Engineer: The target is the MOB-like protein phocein, and the binder is a nanobody, numbered sequentially along its chain.

Target: MDSTLAVQQYIQQNIRADCSNIDKILEPPEGQDEGVWKYEHLRQFCLELNGLAVKLQSECHPDTCTQMTATEQWIFLCAAHKTPKECPAIDYTRHTLDGAACLLNSNKYFPSRVSIKGSSVAKLGSVCRRIYRIFSHAYFHHRQIFDEYENETFLCHRFTKFVMKYNLMSKDNLIVPILEEEVQNSVSGESEA

Starting nanobody: QVQLVESGGGLVQAGGSLRLSCAASGRTSDIYQMGWFRQAPGKERESVAAIRWISGITHYADSVKGRFTISRDNSKNTVYLQMNSLKPEDTAVYYCAASDAVGPLSSPLYVYWGQGTQVTVSS

Here is the predicted structure of the unmutated complex.
Amino acid sequence: MDSTLAVQQYIQQNIRADCSNIDKILEPPEGQDEGVWKYEHLRQFCLELNGLAVKLQSECHPDTCTQMTATEQWIFLCAAHKTPKECPAIDYTRHTLDGAACLLNSNKYFPSRVSIKGSSVAKLGSVCRRIYRIFSHAYFHHRQIFDEYENETFLCHRFTKFVMKYNLMSKDNLIVPILEEEVQNSVSGESEA
Amino acid sequence: QVQLVESGGGLVQAGGSLRLSCAASGRTSDIYQMGWFRQAPGKERESVAAIRWISGITHYADSVKGRFTISRDNSKNTVYLQMNSLKPEDTAVYYCAASDAVGPLSSPLYVYWGQGTQVTVSS
């Protein structure tokens, strides 16, 4: 597939057809460059995560959700500043999505529609870890919003399968139990002392 | 993107001391917390100590409190584990780990891992 616009439209068409058919959505067409495929899926995840961010605004306020956390014990620091900063969760969410969009639109890191450099692959993993925290925060602190959005979109489910398929995140770091039979043997570290 | 290299392991008699070092290189601006883990043969890997990179706040496992001290040198991108009053049960491979989040002693959120260094405490 010779155009990122064509790949983007292909992915969006499969999502519109049946967002619950994750295996079909994640199956690249014959001859599809894997780097372009990963890139366009990640762009699509960022676009759909804006929808979750909008819904989170109804509950995730700076004065009550003063830190970005998943389980109460871990604090995620916002990288949108000169030094890492403890932003309120909704600000972290917006800064992270804006930063991901900026990076993914950069010709410096993604100059080719056919392939992606090895250093750009490492940046995809970092982007995935940072945006995953949006799912984690919603699941642990805004569960009703998370469940409602997930039931409509299967977004966290698809993201989790995506990062596992392409080894973009360690299974140990996927702390939302969205794929229970596939995730249940993962992580001893969730029990914190 | 981040590489962690441990050093300082070895053989020591019970009651002795060792100092482990872990040098970070690469994109070290992503490191907000570092920790030490250990794994004895046939056992699960367990957390030993952690330090928040900017604030210097430390945490220790109960089994090593008072005997081990974690510290850092930000100018060298290096974390240390001073191990005193060593016991045979401290025998393990010690791993350095780093995270782009801050939190309690043990967590699934450590992203970068070193290759490990062997510590053997003879009785």

Where is the site?

Analyst: It spans the target's loop residues Gln73 to Leu77 and Pro84, a helical face carrying Ser126, Arg129, Arg130 and Arg133, and the stretch from Asp172 to Ile175. All structures here are modeled, so every binding effect is a prediction.

Engineer: Substituted residues are the nanobody's, and their partners are the target's. Each step builds on the reference, the best design so far. The first puts serine in place of CDR1's Asp30 and, in CDR3, glycine in place of Val102 and Pro108 and phenylalanine in place of Ser106. Val102 packs against Ile75 and hydrogen-bonds to it, backbone to backbone; the others only graze the target. Would this variant lose grip?

Analyst: Yes, its predicted grip loosens greatly, and no reliable pose emerges. Two glycines may leave CDR3 too flexible, though the four effects cannot be separated.

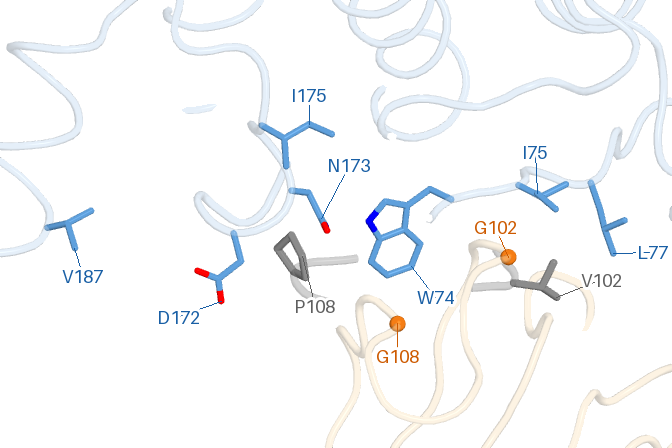
Glycine in place of Val102 and Pro108 near target Ile75 and Asp172, with old side chains gray, new ones orange and target residues blue. These views use one predicted model apiece and draw its polar contacts as dashes; only those that persist from model to model count as bonds in the text.

Engineer: Next come phenylalanine in place of Asp30, glutamate in place of Ser107, arginine in place of Tyr110 and leucine in place of Tyr112. Asp30 skims Arg130, Ser107 and Tyr110 lie against Trp74, and Ser107 and Tyr112 hydrogen-bond to Trp74 and Arg129 respectively. How does the interaction change?

Analyst: It is predicted to be greatly diminished, with no dependable placement. Surrounding Trp74 with charges may be part of the cost.

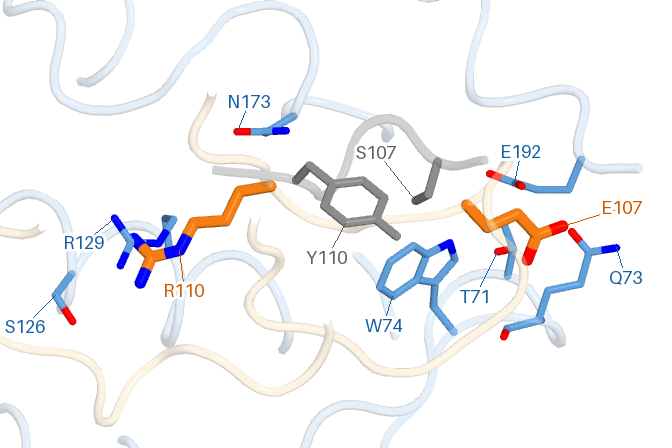
Glutamate in place of Ser107 and arginine in place of Tyr110, overlaid on the reference near target Trp74 and Asn173.

Engineer: Now glycine in place of Pro104, which rests on Gln73 and Trp74, and arginine in place of Pro108, which brushes Asp172, Asn173 and Ile175. Does that strengthen binding?

Analyst: Yes, predicted binding strengthens, and this becomes the reference. Gly104 makes a backbone hydrogen bond with Gln73. Arg108 hydrogen-bonds to Asp172's backbone, bonds to Asn173 through its own backbone, and packs on Ile175, while the nanobody's Ser99 leaves Trp74. Proline lacks a backbone NH and restricts loop shape, so either replacement could help CDR3 settle.

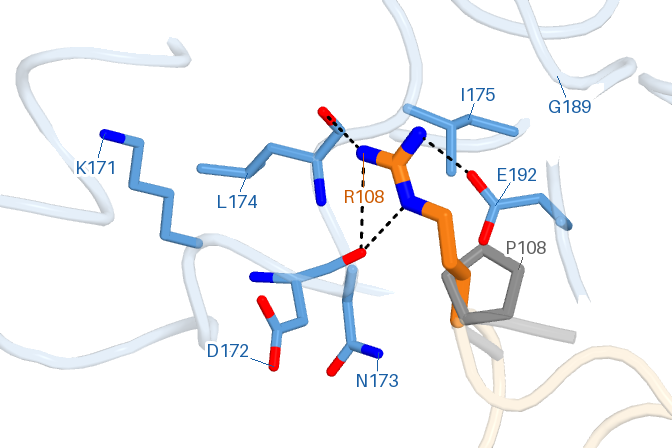
Arginine in place of Pro108 beside target Asp172, Asn173 and Ile175.

Engineer: Take leucine in place of both Ser99, now without a stable contact, and Asp100, which forms salt bridges with Arg129 and Arg133. What is the consequence?

Analyst: Decline, and the predicted drop is large. No credible pose remains. Leucine cannot pair with those arginines, a likely cause, although added bulk at 99 could contribute.

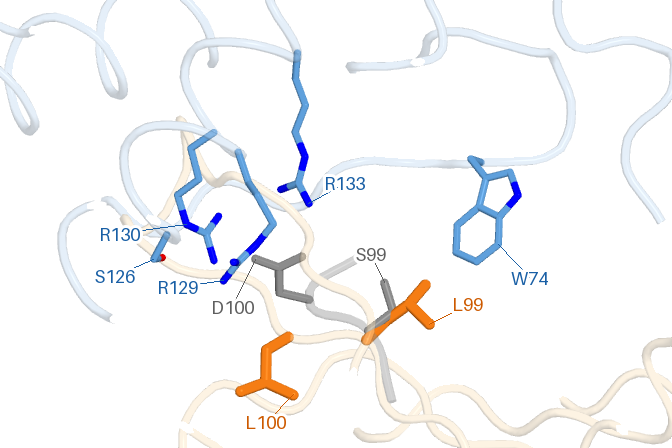
Leucine in place of Asp100 and Ser99, overlaid on the reference near target Arg129 and Arg133.

Engineer: What about asparagine in place of Asp30, arginine in place of Ser106, valine in place of Leu109 and phenylalanine in place of Tyr110? Asp30 grazes Ser126, Ser106 and Leu109 touch Trp74, and Tyr110's backbone bonds to Asn173. Would the grip loosen?

Analyst: Yes, sharply in the prediction, leaving the pose uncertain. Removing a negative charge and adding a positive one may suit this arginine-rich site poorly.

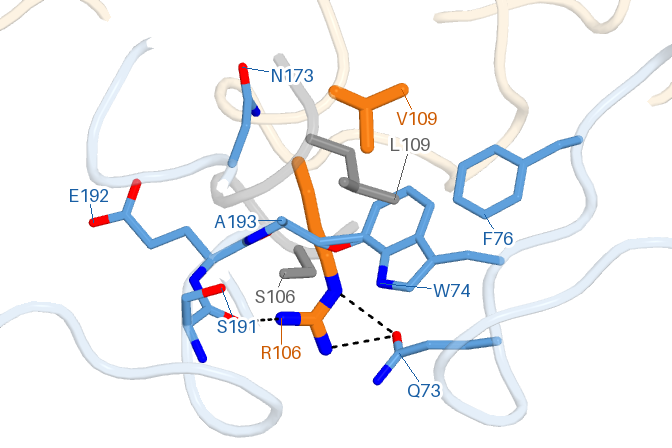
Arginine in place of Ser106 and valine in place of Leu109 near target Trp74 and Phe76.

Engineer: Consider phenylalanine in place of CDR2's Arg52, glutamine in place of Asp100, valine in place of Ala101 and methionine in place of Ser107. Arg52 skims Ile75, Asp100 holds its salt bridges, Ala101 sits against Phe76, and Ser107 has no lasting partner. How is the interaction altered?

Analyst: The modeled interaction is much diminished, with no trustworthy pose. Glutamine is polar but uncharged, so lost salt bridges are again one suspect among several.

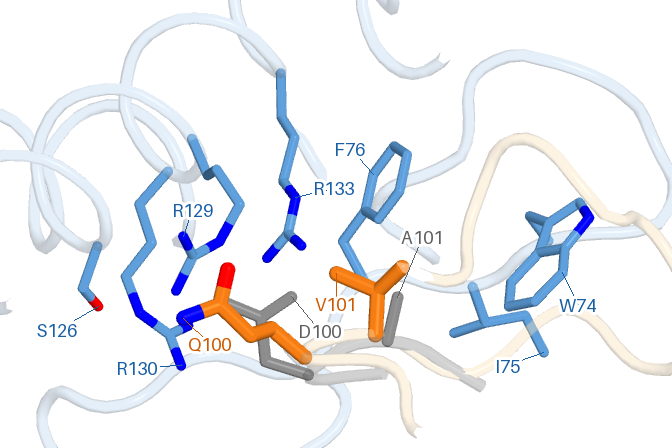
Valine in place of Ala101 and glutamine in place of Asp100, overlaid on the reference near target Phe76, Arg129 and Arg133.

Engineer: Suppose we take just asparagine in place of Asp30, near Ser126, and valine in place of Ala101, against Phe76. Does binding strengthen?

Analyst: No, it is expected to be far weaker, and the complex is poorly defined. Branched valine may not fit where alanine's methyl does, or the charge at 30 may matter.

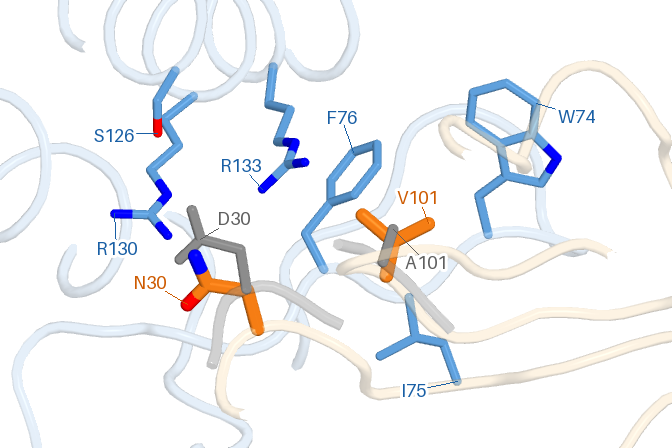
Valine in place of Ala101 and asparagine in place of Asp30 near target Phe76 and Ser126.

Engineer: Then methionine in place of Ala101, on Phe76, with histidine in place of Arg108, which engages Asp172, Asn173 and Ile175. In one word?

Analyst: Decline, a steep one by prediction, with no settled pose. Methionine may crowd Phe76, while histidine lacks arginine's reach and is mostly uncharged.

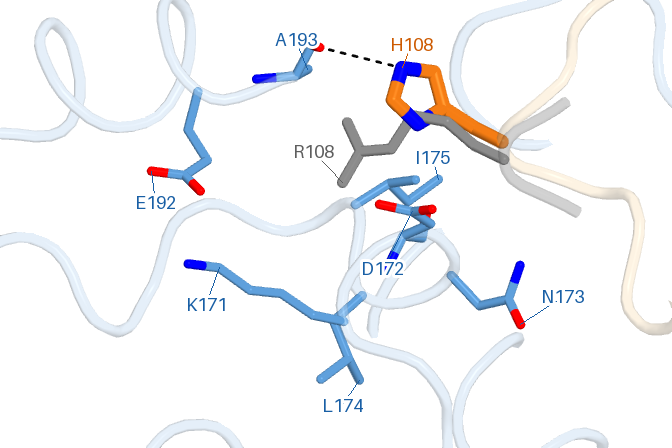
Histidine in place of Arg108 beside target Asp172, Asn173 and Ile175.

Engineer: Would asparagine in place of Leu109, which lies against Trp74, cost the nanobody its grip?

Analyst: No, the predicted grip tightens, making this the reference. Asn109 packs on both Trp74 and Phe76, and the nanobody's Ser99 returns to Trp74. This lone substitution earns the credit and suggests that the position need not be hydrophobic; fit may matter more.

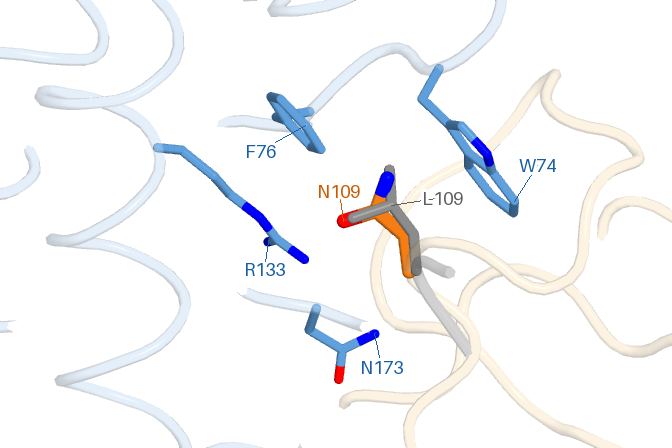
Asparagine in place of Leu109 beside target Trp74 and Phe76.

Engineer: Next are glutamate in place of Asp30, alanine in place of Ser99, tyrosine in place of Val102 and isoleucine in place of Asn109. Asp30 now bonds to Ser126 and pairs with Arg130. Ser99 touches Trp74, Val102 holds Ile75 and Leu77, and Asn109 meets Trp74 and Phe76. What happens to the interaction?

Analyst: It is predicted to be enhanced, and all four carry forward into the reference. Glu30 forms a salt bridge with Arg129 instead. Tyr102 keeps valine's packing partners and backbone bond to Ile75, Ile109 touches Trp74, and Ala99 has no steady partner. The nanobody's Arg108 gains packing on Trp74 and Asp172, while its Ala101 and Tyr110 leave Trp74. Glutamate's reach or tyrosine's broader surface may help, but neither is isolated.

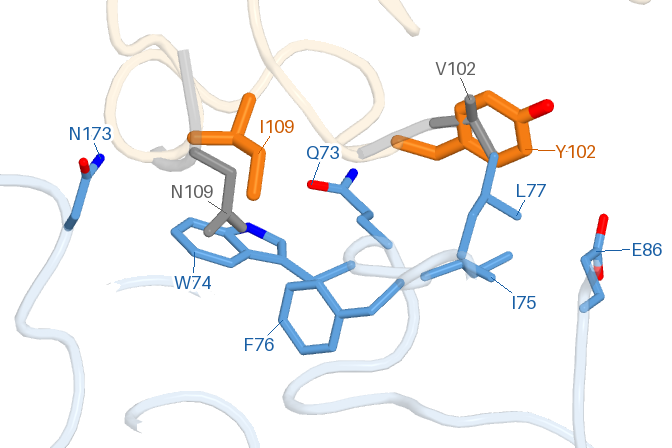
Tyrosine in place of Val102 and isoleucine in place of Asn109 near target Trp74, Ile75 and Leu77.

Engineer: Does binding strengthen with asparagine in place of Gly103, which grazes Gln73 and Trp74, and tryptophan in place of Ile109, on Trp74?

Analyst: No, predicted binding gets much weaker. Asn103 still only grazes. Trp109 packs against Phe76, Arg129, Arg133 and Asn173, with a backbone bond to Asn173. However, the nanobody loses Glu30's salt bridge, Ser106's hydrogen bond to Trp74 and Arg108's packing on Asp172. The large ring may gain its contacts by displacing its neighbors, or the loop may need glycine at 103.

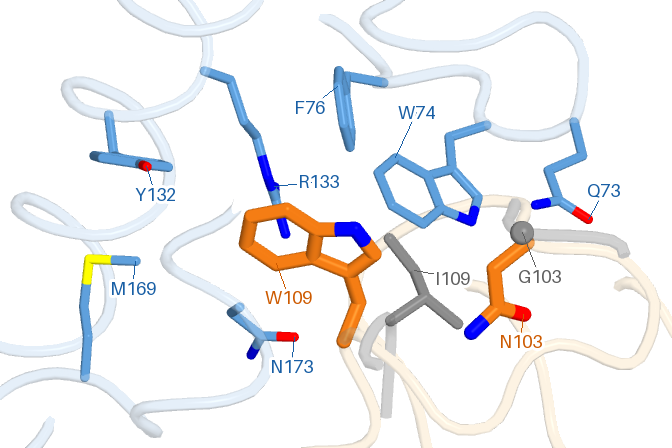
Tryptophan in place of Ile109 and asparagine in place of Gly103 near target Trp74, Phe76 and Arg133.

Engineer: Now aspartate in place of Glu30, valine in place of Tyr102, serine in place of Gly104 and leucine in place of Ile109. The outgoing residues respectively pair with Arg129, hold Ile75 and Leu77, brush Gln73 and touch Trp74. Your verdict?

Analyst: Decline, predicted to be large. Asp30 has no stable partner, and the nanobody's Ser106 loses its bond to Trp74. Val102 and Leu109 keep the same partners, while Ser104 gains packing and a backbone bond with Gln73. The shorter acid may fall short of Arg129, but the contacts explain such a drop only partly.

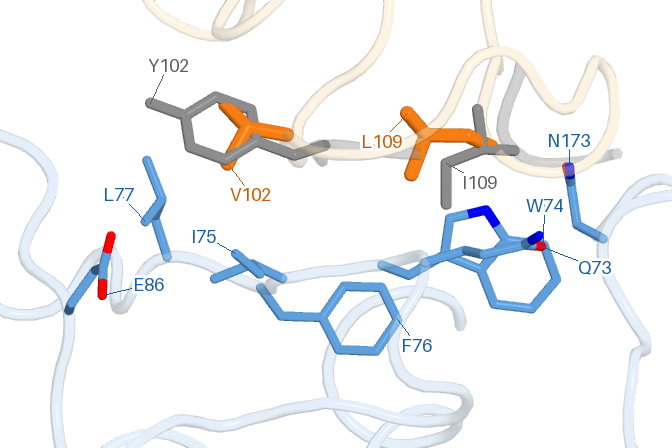
Valine in place of Tyr102 and leucine in place of Ile109 near target Trp74, Ile75 and Leu77.

Engineer: With arginine in place of Asp100, the partner of Arg129 and Arg133, and leucine in place of Ala101, against Phe76, would grip be lost?

Analyst: Yes, the computed grip is far looser, with no convincing pose. Arg100 would face like charges, and leucine may be too bulky beside Phe76.

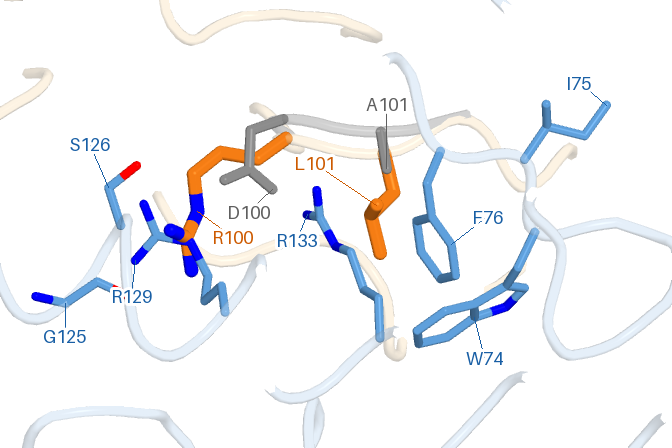
Arginine in place of Asp100 and leucine in place of Ala101, overlaid on the reference near target Phe76, Arg129 and Arg133.

Engineer: Take lysine in place of Tyr32 and isoleucine in place of Tyr112. CDR1's Tyr32 packs on Leu77 and Pro84 and hydrogen-bonds to Arg130; Tyr112 just skims Arg129. How does the interaction respond?

Analyst: It is greatly diminished in the prediction, and placement becomes unreliable. Lysine removes the ring and brings positive charge near Arg130, plausibly the larger cost.

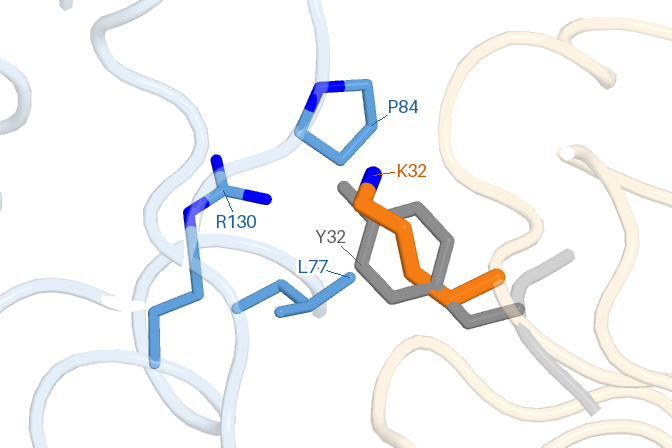
Lysine in place of Tyr32 near target Leu77, Pro84 and Arg130.

Engineer: Does binding strengthen with tryptophan in place of Glu30, which pairs with Arg129, and leucine in place of Gly103, lightly touching Gln73 and Trp74?

Analyst: No, it is predicted to weaken severely, with no clear pose. Tryptophan cannot form the salt bridge, and leucine may strain the loop.

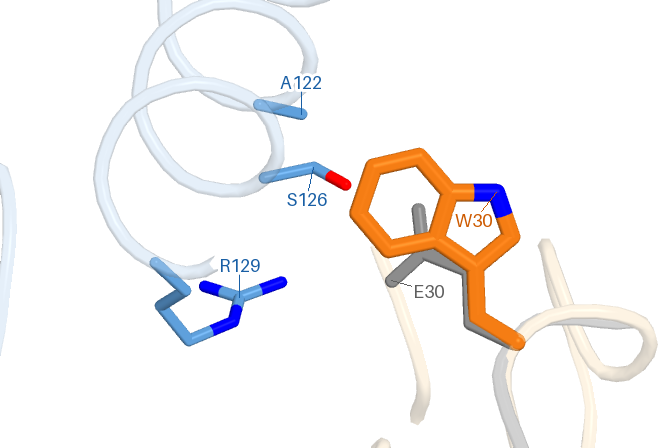
Tryptophan in place of Glu30, overlaid on the reference near target Ser126 and Arg129.

Engineer: Which design is best overall?

Analyst: The reference from the tenth step, carrying Glu30, Ala99, Tyr102, Gly104, Arg108 and Ile109. Its predicted binding is far better than the starting nanobody's, and its interface is modeled with confidence.

Final nanobody: QVQLVESGGGLVQAGGSLRLSCAASGRTSEIYQMGWFRQAPGKERESVAAIRWISGITHYADSVKGRFTISRDNSKNTVYLQMNSLKPEDTAVYYCAAADAYGGLSSRIYVYWGQGTQVTVSS

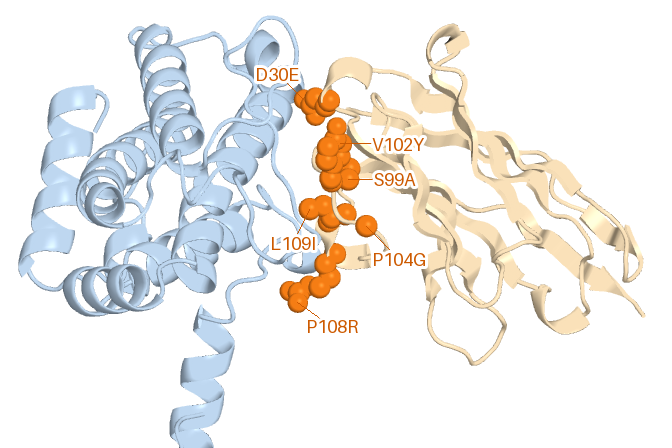
The final complex, with the target pale blue, the nanobody pale orange and side chains differing from the start as orange spheres.

Engineer: What does this target want from a binder?

Analyst: The predictions favor acids at nanobody positions 30 and 100, facing target Arg129 and, for 100, Arg133 too. They favor tyrosines at 32 and 102 around the target's Ile75, Leu77 and Pro84, and a long hydrogen-bond donor such as arginine at 108, reaching target Asp172 to Ile175. Target Trp74 and Phe76 appear to suit modest side chains: alanine at 101, serine at 106, and isoleucine or asparagine at 109, with glycines at 103 and 104 in the loop.

They argue against removing either acid, placing positive charge beside the target's arginines, enlarging 101 or 103, or putting tryptophan at 109. These warnings are inferences, since each comes from substitutions made in combination.